# Nanobody variants against a Bacteroidaceae barstar family protein

The binder covered a helical surface of its target, a barstar family protein from Bacteroidaceae, where aromatic and aliphatic side chains lay among charged ones. All structures and binding effects described here were computed, not measured.

Target sequence: MKIIILNGKEQKTPTEVYNYIYEQLNDGYLLGKNAYALWDFLTTGVERPFKIKWINTEFFAQNNPQDFELLKELFNKLVNFDIEMKLDKKFEFSSNNISD

Starting nanobody, numbered sequentially along the chain: QVQLQESGGGLVQPGGSLRLSCAASGLSVSYLSVGWFRQAPGKEREFVAMISNLGGSTDYADSVKGRFTISRDNGKNTVYLQMDSLKPEDTAVYYCAARVHPRGPFNSPETYNSWGQGTQVTVSS

Backbone model:
């Protein structure tokens, strides 16, 4: 199973998150650097199973709160999408909790 | 395999209101970007409104801003178009359309791969 580790200390901007995911899953070819393009890519262009694990999220979320919530929505919705489509092999997502 | 069915069209006087419904089946509406389009006789299908499958964002054609409101009810698997302050120029067949994958401009009909059959809205003086 392919596991992509997003690290808030390494990908500090939304663009860096998109680029890193594309680099890991699409041989580095550039796709749209937005959540909508990422959703399209992850639903149609990526073979299951694969996992995204997001660590040190506070370093990303602190400077990008709206993009953080949008990307979390995307990843959680993708987990549920694979379940509803009754796929044998599915996308998985985990992240650390953000403390005050 | 998403199926869409519009309802709620009819005849209304200028200044009146209607609420259109787009009932989805085959997939939860929470995964769909849904657009409303309309077509008057002899004209091309034009964009009216959309609601995104991510973040709940909406957009409207300039001609309907402030008068029309799009919304989603996941529990009923339905998208609504509330149309207020209706004008004769709003007369058209209204279509809902859906896509899972938000490829291309949301206001272009060709970017949607599931369509309803249409519901007639007539605004007459």
């Amino acid at each position: 199973m392919k596991i992509i580790i997003l690290n808030g200390k390494e990908q500090k901007t939304p663009t860096e998150v998109y680029n890193y995911i594309y680099e890991q899953l699409n041989d580095g070819y550039l796709l749209g650097k937005n959540a909508y393009a990422l959703w399209d890519f992850l639903t149609t262009g990526v073979e299951r199973p694969f996992k995204i694990k997001w660590i040190n999220t506070e370093f990303f979320a602190q400077n990008n709160p709206q993009d953080f919530e949008l990307l979390k929505e995307l990843f959680n919705k993708l987990v549920n999408f694979d379940i509803e489509m009754k796929l044998d092999k599915k996308f998985e997502f985990s992240s650390n909790n953000i403390s005050d | 395999q998403v199926q869409l069915q519009e309802s709620g069209g009819g005849l209304v006087q200028p200044g009146g209101s209607l609420r259109l419904s787009c009932a989805a089946s085959g997939l939860s509406v929470s995964y769909l970007s849904v657009g409303w389009f309309r077509q008057a006789p002899g004209k091309e299908r034009e964009f009216v409104a959309m609601i995104s499958n991510l973040g709940g964002s909406t957009d409207y054609a300039d001609s309907v801003k402030g008068r029309f409101t799009i919304s989603r009810d996941n529990g009923k698997n339905t998208v609504y178009l509330q149309m207020d302050s209706l004008k004769p120029e709003d007369t058209a067949v209204y279509y809902c359309a859906a896509r899972v994958h938000p490829r291309g401009p949301f206001n272009s009909p060709e970017t949607y791969n599931s369509w309803g059959q249409g519901t007639q809205v007539t605004v007459s003086s």

## The CDR1 and CDR3 contacts

The first variant combined Tyr31 to Phe in CDR1 with His101 to Asn in CDR3. Tyr31 had rested against target Lys77, Asn80, Phe81 and Glu84, hydrogen bonding to the Asn80 backbone, while His101 had touched Thr44 and hydrogen bonded to Thr43. With both mutations, the binder was predicted to grip the target better, and it became the running best. Phe31 kept the packing without the hydrogen bond, and Asn101 bonded to both Asp40 and Thr43. Neither mutation could be credited alone.

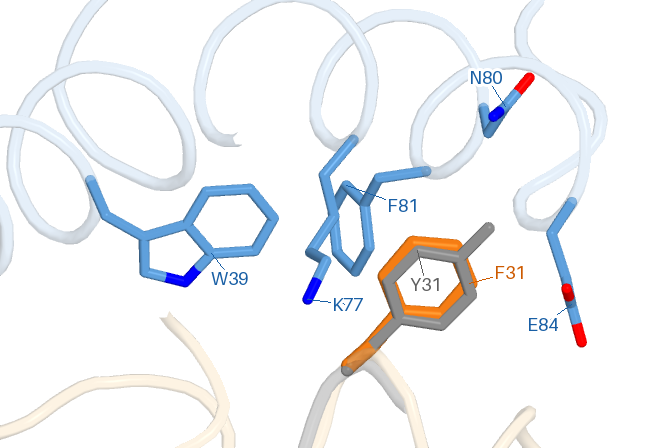
Tyr31 to Phe near target Lys77, Asn80, Phe81 and Glu84, with the old side chain gray, the new one orange and target residues blue. Here and below, any dashes link polar atoms that lie close in one sampled model; the text goes by what most predictions agree on, which may be fewer bonds.

Asn101 to Ser shortened that link to target Asp40 and Thr43. The mutation disfavored binding in the model. Serine held Asp40 but lost Thr43, probably because its hydroxyl could not span both as the amide had.

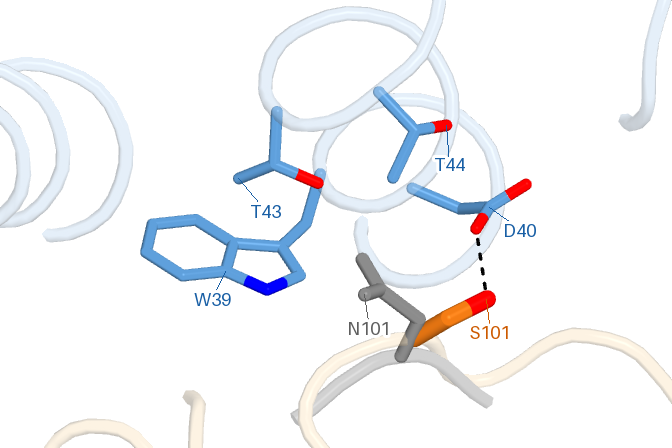
Asn101 to Ser beside target Asp40 and Thr43.

## CDR1, CDR2 and the target's aromatic residues

Phe31 to Val was paired with Ser52 to Ile, changing the ring against target Lys77 and Phe81 and a small CDR2 residue against Tyr36. The pair was a clear loser for predicted binding, with no reliable bound structure. Valine may have left a gap, or isoleucine may have crowded Tyr36.

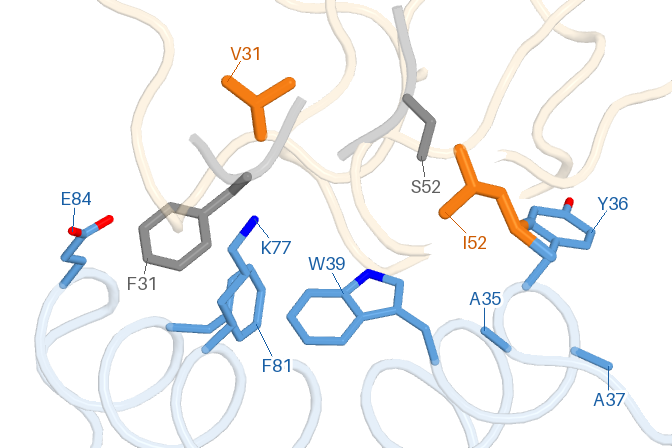
Phe31 to Val and Ser52 to Ile, with target Tyr36, Lys77 and Phe81.

Leu27 to Tyr enlarged a CDR1 side chain that lay against target Glu84. As a result, predicted affinity fell sharply. The binder could not be placed with confidence, perhaps because the rigid ring did not fit the space leucine occupied.

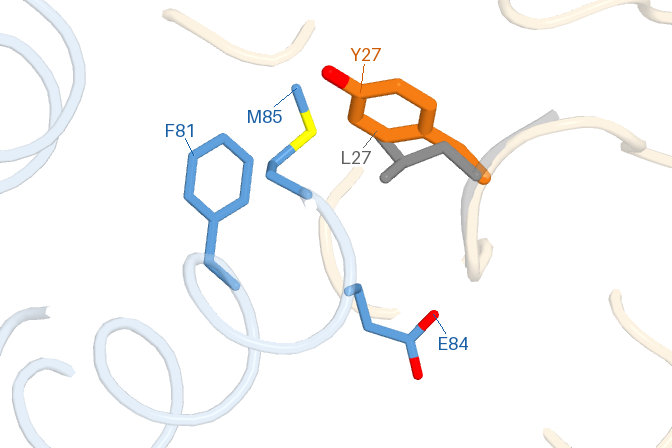
Leu27 to Tyr near target Phe81, Glu84 and Met85.

The next variant carried Phe31 to Arg and Leu54 to Val. Phe31 had covered the patch around target Phe81, while Leu54 had nestled among Ala35, Tyr36, Trp39 and Leu74. With these mutations, the modelled grip was far worse and the binding mode uncertain. A positive charge beside Lys77 or a shorter reach into the hydrophobic pocket could each have been responsible.

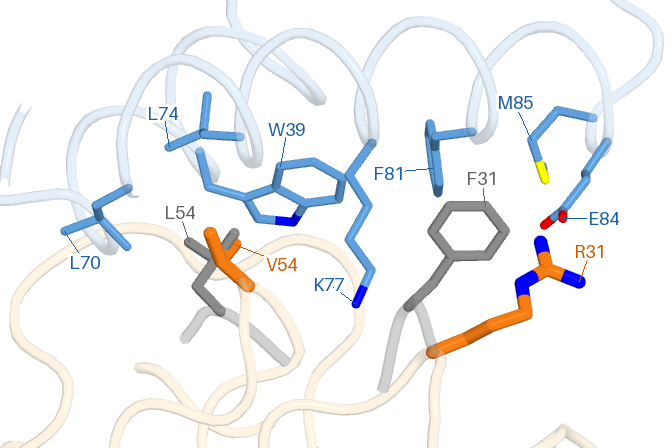
Leu54 to Val and Phe31 to Arg, with target Trp39, Leu74, Lys77 and Phe81.

Ser57 to Leu replaced a CDR2 residue that hydrogen bonded to target Tyr36. It strongly disfavored predicted binding, and no dependable complex emerged. Leucine lacks a hydroxyl and adds bulk, either of which may have mattered.

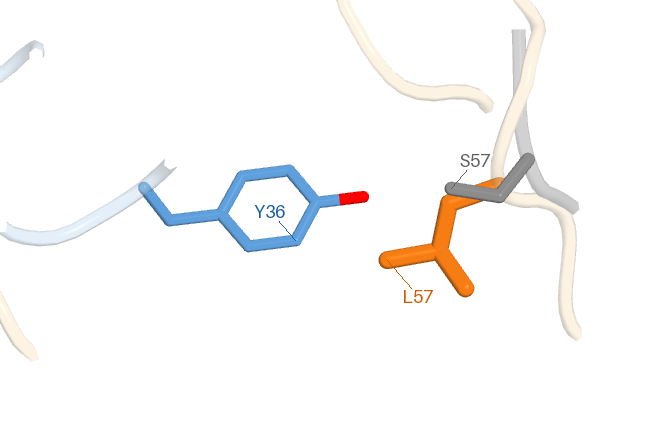
Ser57 to Leu, overlaid on the earlier design's pose beside target Tyr36.

Ser30 to Glu came with Phe31 to Leu. Ser30 had bonded to target Lys77 through its backbone, next to the ring lying on Lys77, Asn80, Phe81 and Glu84. This pair lost heavily in predicted binding, leaving its placement unresolved. All three replacements of Phe31 had now fared badly, suggesting a preference for a flat ring, although each came with a second mutation.

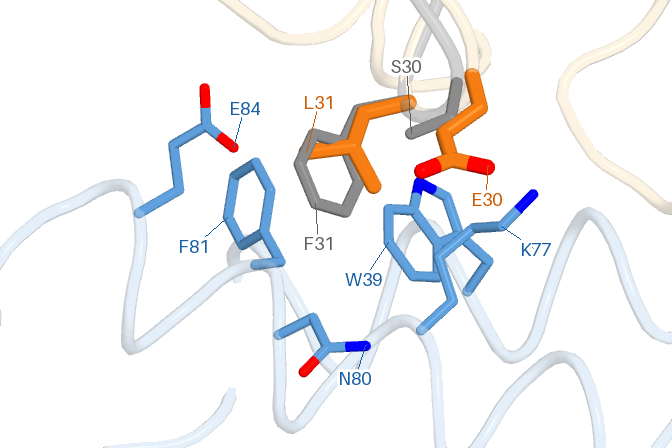
Phe31 to Leu and Ser30 to Glu, overlaid on the earlier design's pose near target Lys77, Phe81 and Glu84.

Leu27 to Ile moved the branch point of the side chain touching target Glu84. Computed affinity decreased. Ile27 met Met85 instead, while binder Leu54 lost contact with Ala35 and Pro102 with Asp40. Together with the tyrosine result, this suggested that position 27 depended on shape more than on hydrophobicity alone.

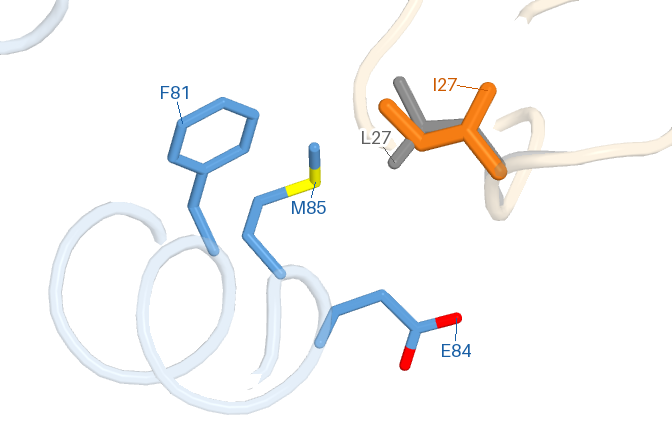
Leu27 to Ile beside target Glu84 and Met85.

## The loops around Glu73, Asp40 and Tyr36

Gly55 to Lys added a side chain where the CDR2 backbone hydrogen bonded to target Glu73. With lysine, the binder was expected to grip far worse, and it had no convincing bound position. Although the charge complemented Glu73, the loop may have needed glycine's small size or backbone freedom.

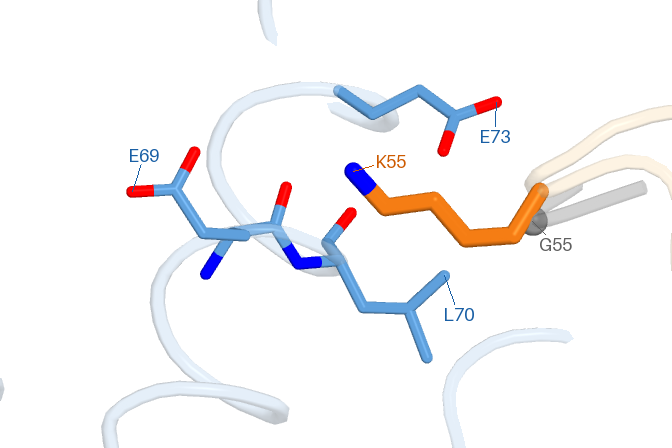
Gly55 to Lys, overlaid on the earlier design's pose near target Glu69, Leu70 and Glu73.

Pro102 to His altered a CDR3 residue resting on target Tyr36 and Asp40. The mutation favored predicted binding and joined the running best. His102 kept both contacts, reached Trp39, and hydrogen bonded to Asp40 through side chain and backbone. Proline can donate neither bond, which plausibly explained the gain. Binder Phe106 also met Tyr36, although Ser57 lost its bond there and Asn101 lost its Thr43 bond and Asp40 packing.

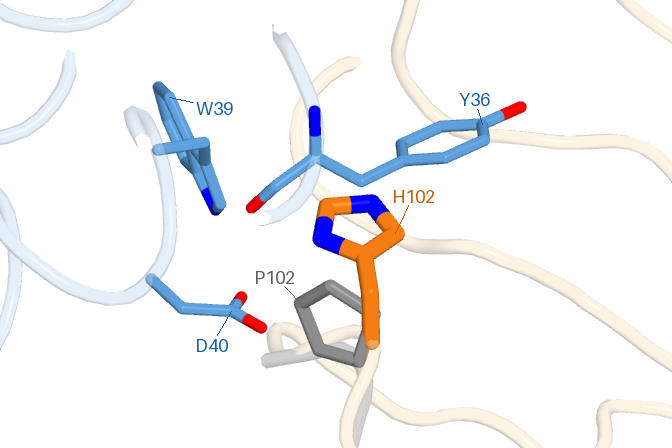
Pro102 to His among target Tyr36, Trp39 and Asp40.

Ser33 to Ala was combined with Ser52 to Gly. Ser33 had no consistent target contact, whereas Ser52 now both touched and hydrogen bonded to target Tyr36. The combination was a major loss for modelled binding. The binder shifted, with Ala33 against Thr44 and Gly52 only grazing Asp40. Its Arg103 lost a bond to Thr44, and its Phe106 left Tyr36. One or both serines may have helped position the loops.

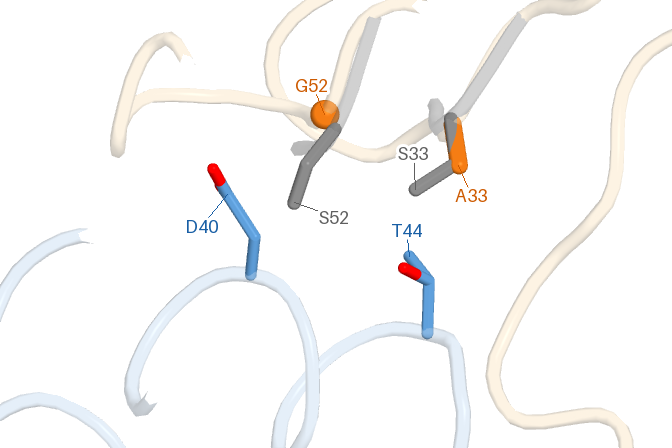
Ser52 to Gly and Ser33 to Ala near target Asp40 and Thr44, with the old binder overlaid on the new pose.

Ser28 to Arg and Gly55 to Leu changed two residues whose backbones bonded to target Glu84 and Glu73, respectively. Predicted affinity dropped steeply, and no trustworthy complex was obtained. This fitted a need for glycine at 55, though Arg28 may have contributed.

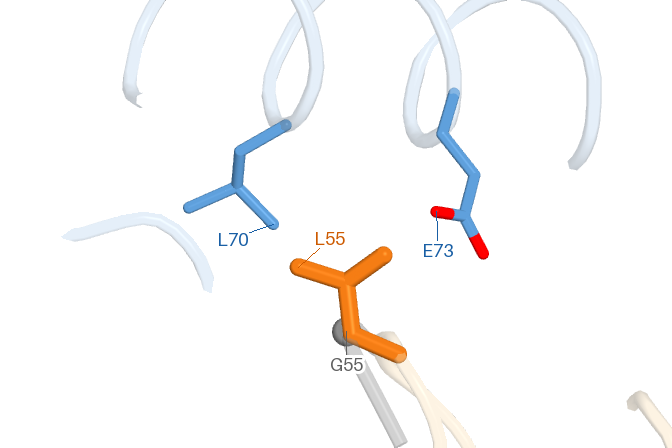
Gly55 to Leu near target Leu70 and Glu73.

Ser52 to Gly was then tested alone, removing the side chain that engaged target Tyr36. The modelled grip was about the same, and the running best kept serine. Gly52 hardly reached Tyr36 and binder Arg103 lost its Thr44 bond, but Leu54 gained a backbone bond to Tyr36, perhaps compensating. The earlier double mutant's loss therefore pointed to Ser33 to Ala, alone or in combination.

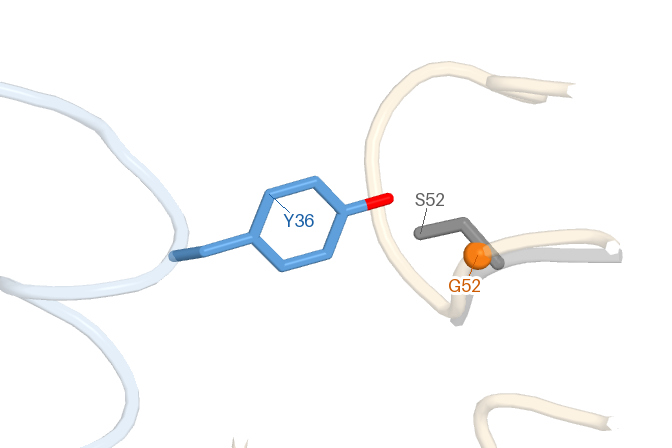
Ser52 to Gly beside target Tyr36.

## CDR3 and the pocket beside Trp39

Arg99 to Thr changed a CDR3 residue with no lasting target contact. It favored computed binding and was carried forward. Thr99 had no lasting contact either, but binder Asn101 regained packing and a hydrogen bond with target Asp40, and Leu54 bonded to Tyr36 through its backbone. The Arg103 bond to Thr44 was lost. The benefit was presumably indirect, perhaps through loop shape.

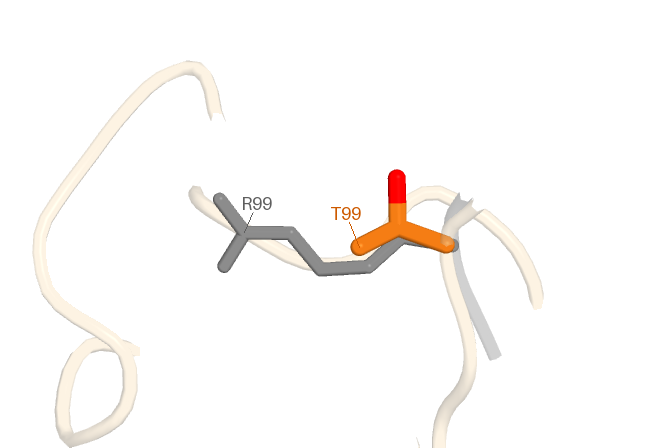
Arg99 to Thr, with no target residue close enough to be drawn.

Gly55 to Leu was paired with Asn101 to Pro, at the binder's links to target Glu73 and to Asp40 and Thr43. The pair was a pronounced loser for predicted binding, with no credible docked arrangement. Proline cannot donate asparagine's hydrogen bonds, but position 55 was already suspect, so the cause remained ambiguous.

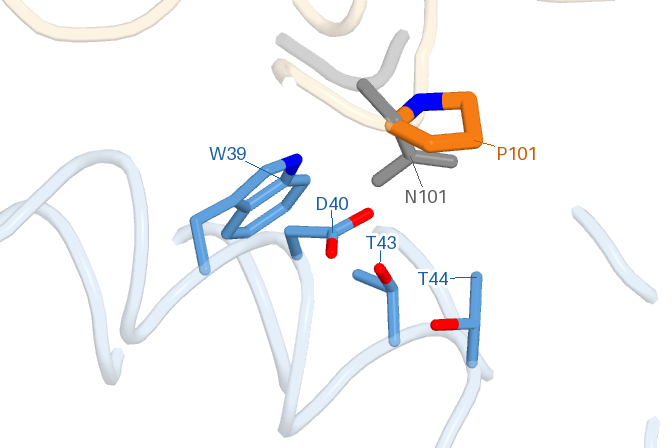
Asn101 to Pro near target Asp40 and Thr43.

Leu54 to Tyr placed a larger residue in the pocket formed by target Ala35, Tyr36, Trp39 and Leu74. As a result, expected affinity fell greatly, and the bound structure became uncertain. With the valine-containing variant, this suggested a pocket closely matched to leucine.

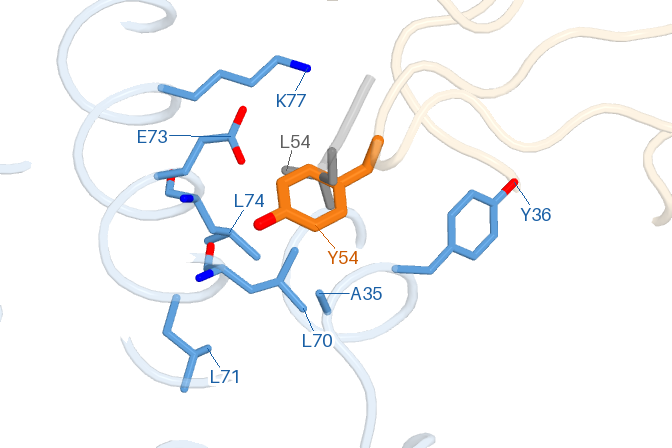
Leu54 to Tyr among target Ala35, Tyr36 and Leu74.

## What the target wants from a binder

The best design carried Tyr31 to Phe, Arg99 to Thr, His101 to Asn and Pro102 to His. It was predicted to bind far better than the start, with a confidently modelled interface.

Final sequence: QVQLQESGGGLVQPGGSLRLSCAASGLSVSFLSVGWFRQAPGKEREFVAMISNLGGSTDYADSVKGRFTISRDNGKNTVYLQMDSLKPEDTAVYYCAATVNHRGPFNSPETYNSWGQGTQVTVSS

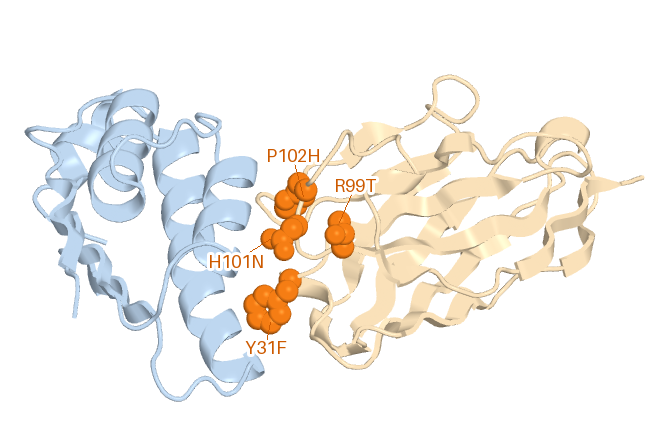
The final complex, with the target pale blue, the binder pale orange and side chains differing from the start as orange spheres.

The predictions favored closely fitted hydrophobic residues in the binder: Leu54 in the pocket beside target Trp39, Phe31 against Lys77 and Phe81, and Leu27 against Glu84. Target Asp40 was best served by hydrogen bond donors, namely Asn101, which also reached Thr43, and His102, which also lay on Tyr36. Backbone bonds from binder positions 28, 30, 53, 55 and 100 supported these contacts, and threonine was preferred to arginine at 99.

The predictions argued against replacing Gly55, resizing or reshaping Leu27 and Leu54, shortening Asn101, or putting leucine at 57. Less certainly, since those mutations were never tested singly, they also favored keeping Ser33 and an aromatic ring at 31.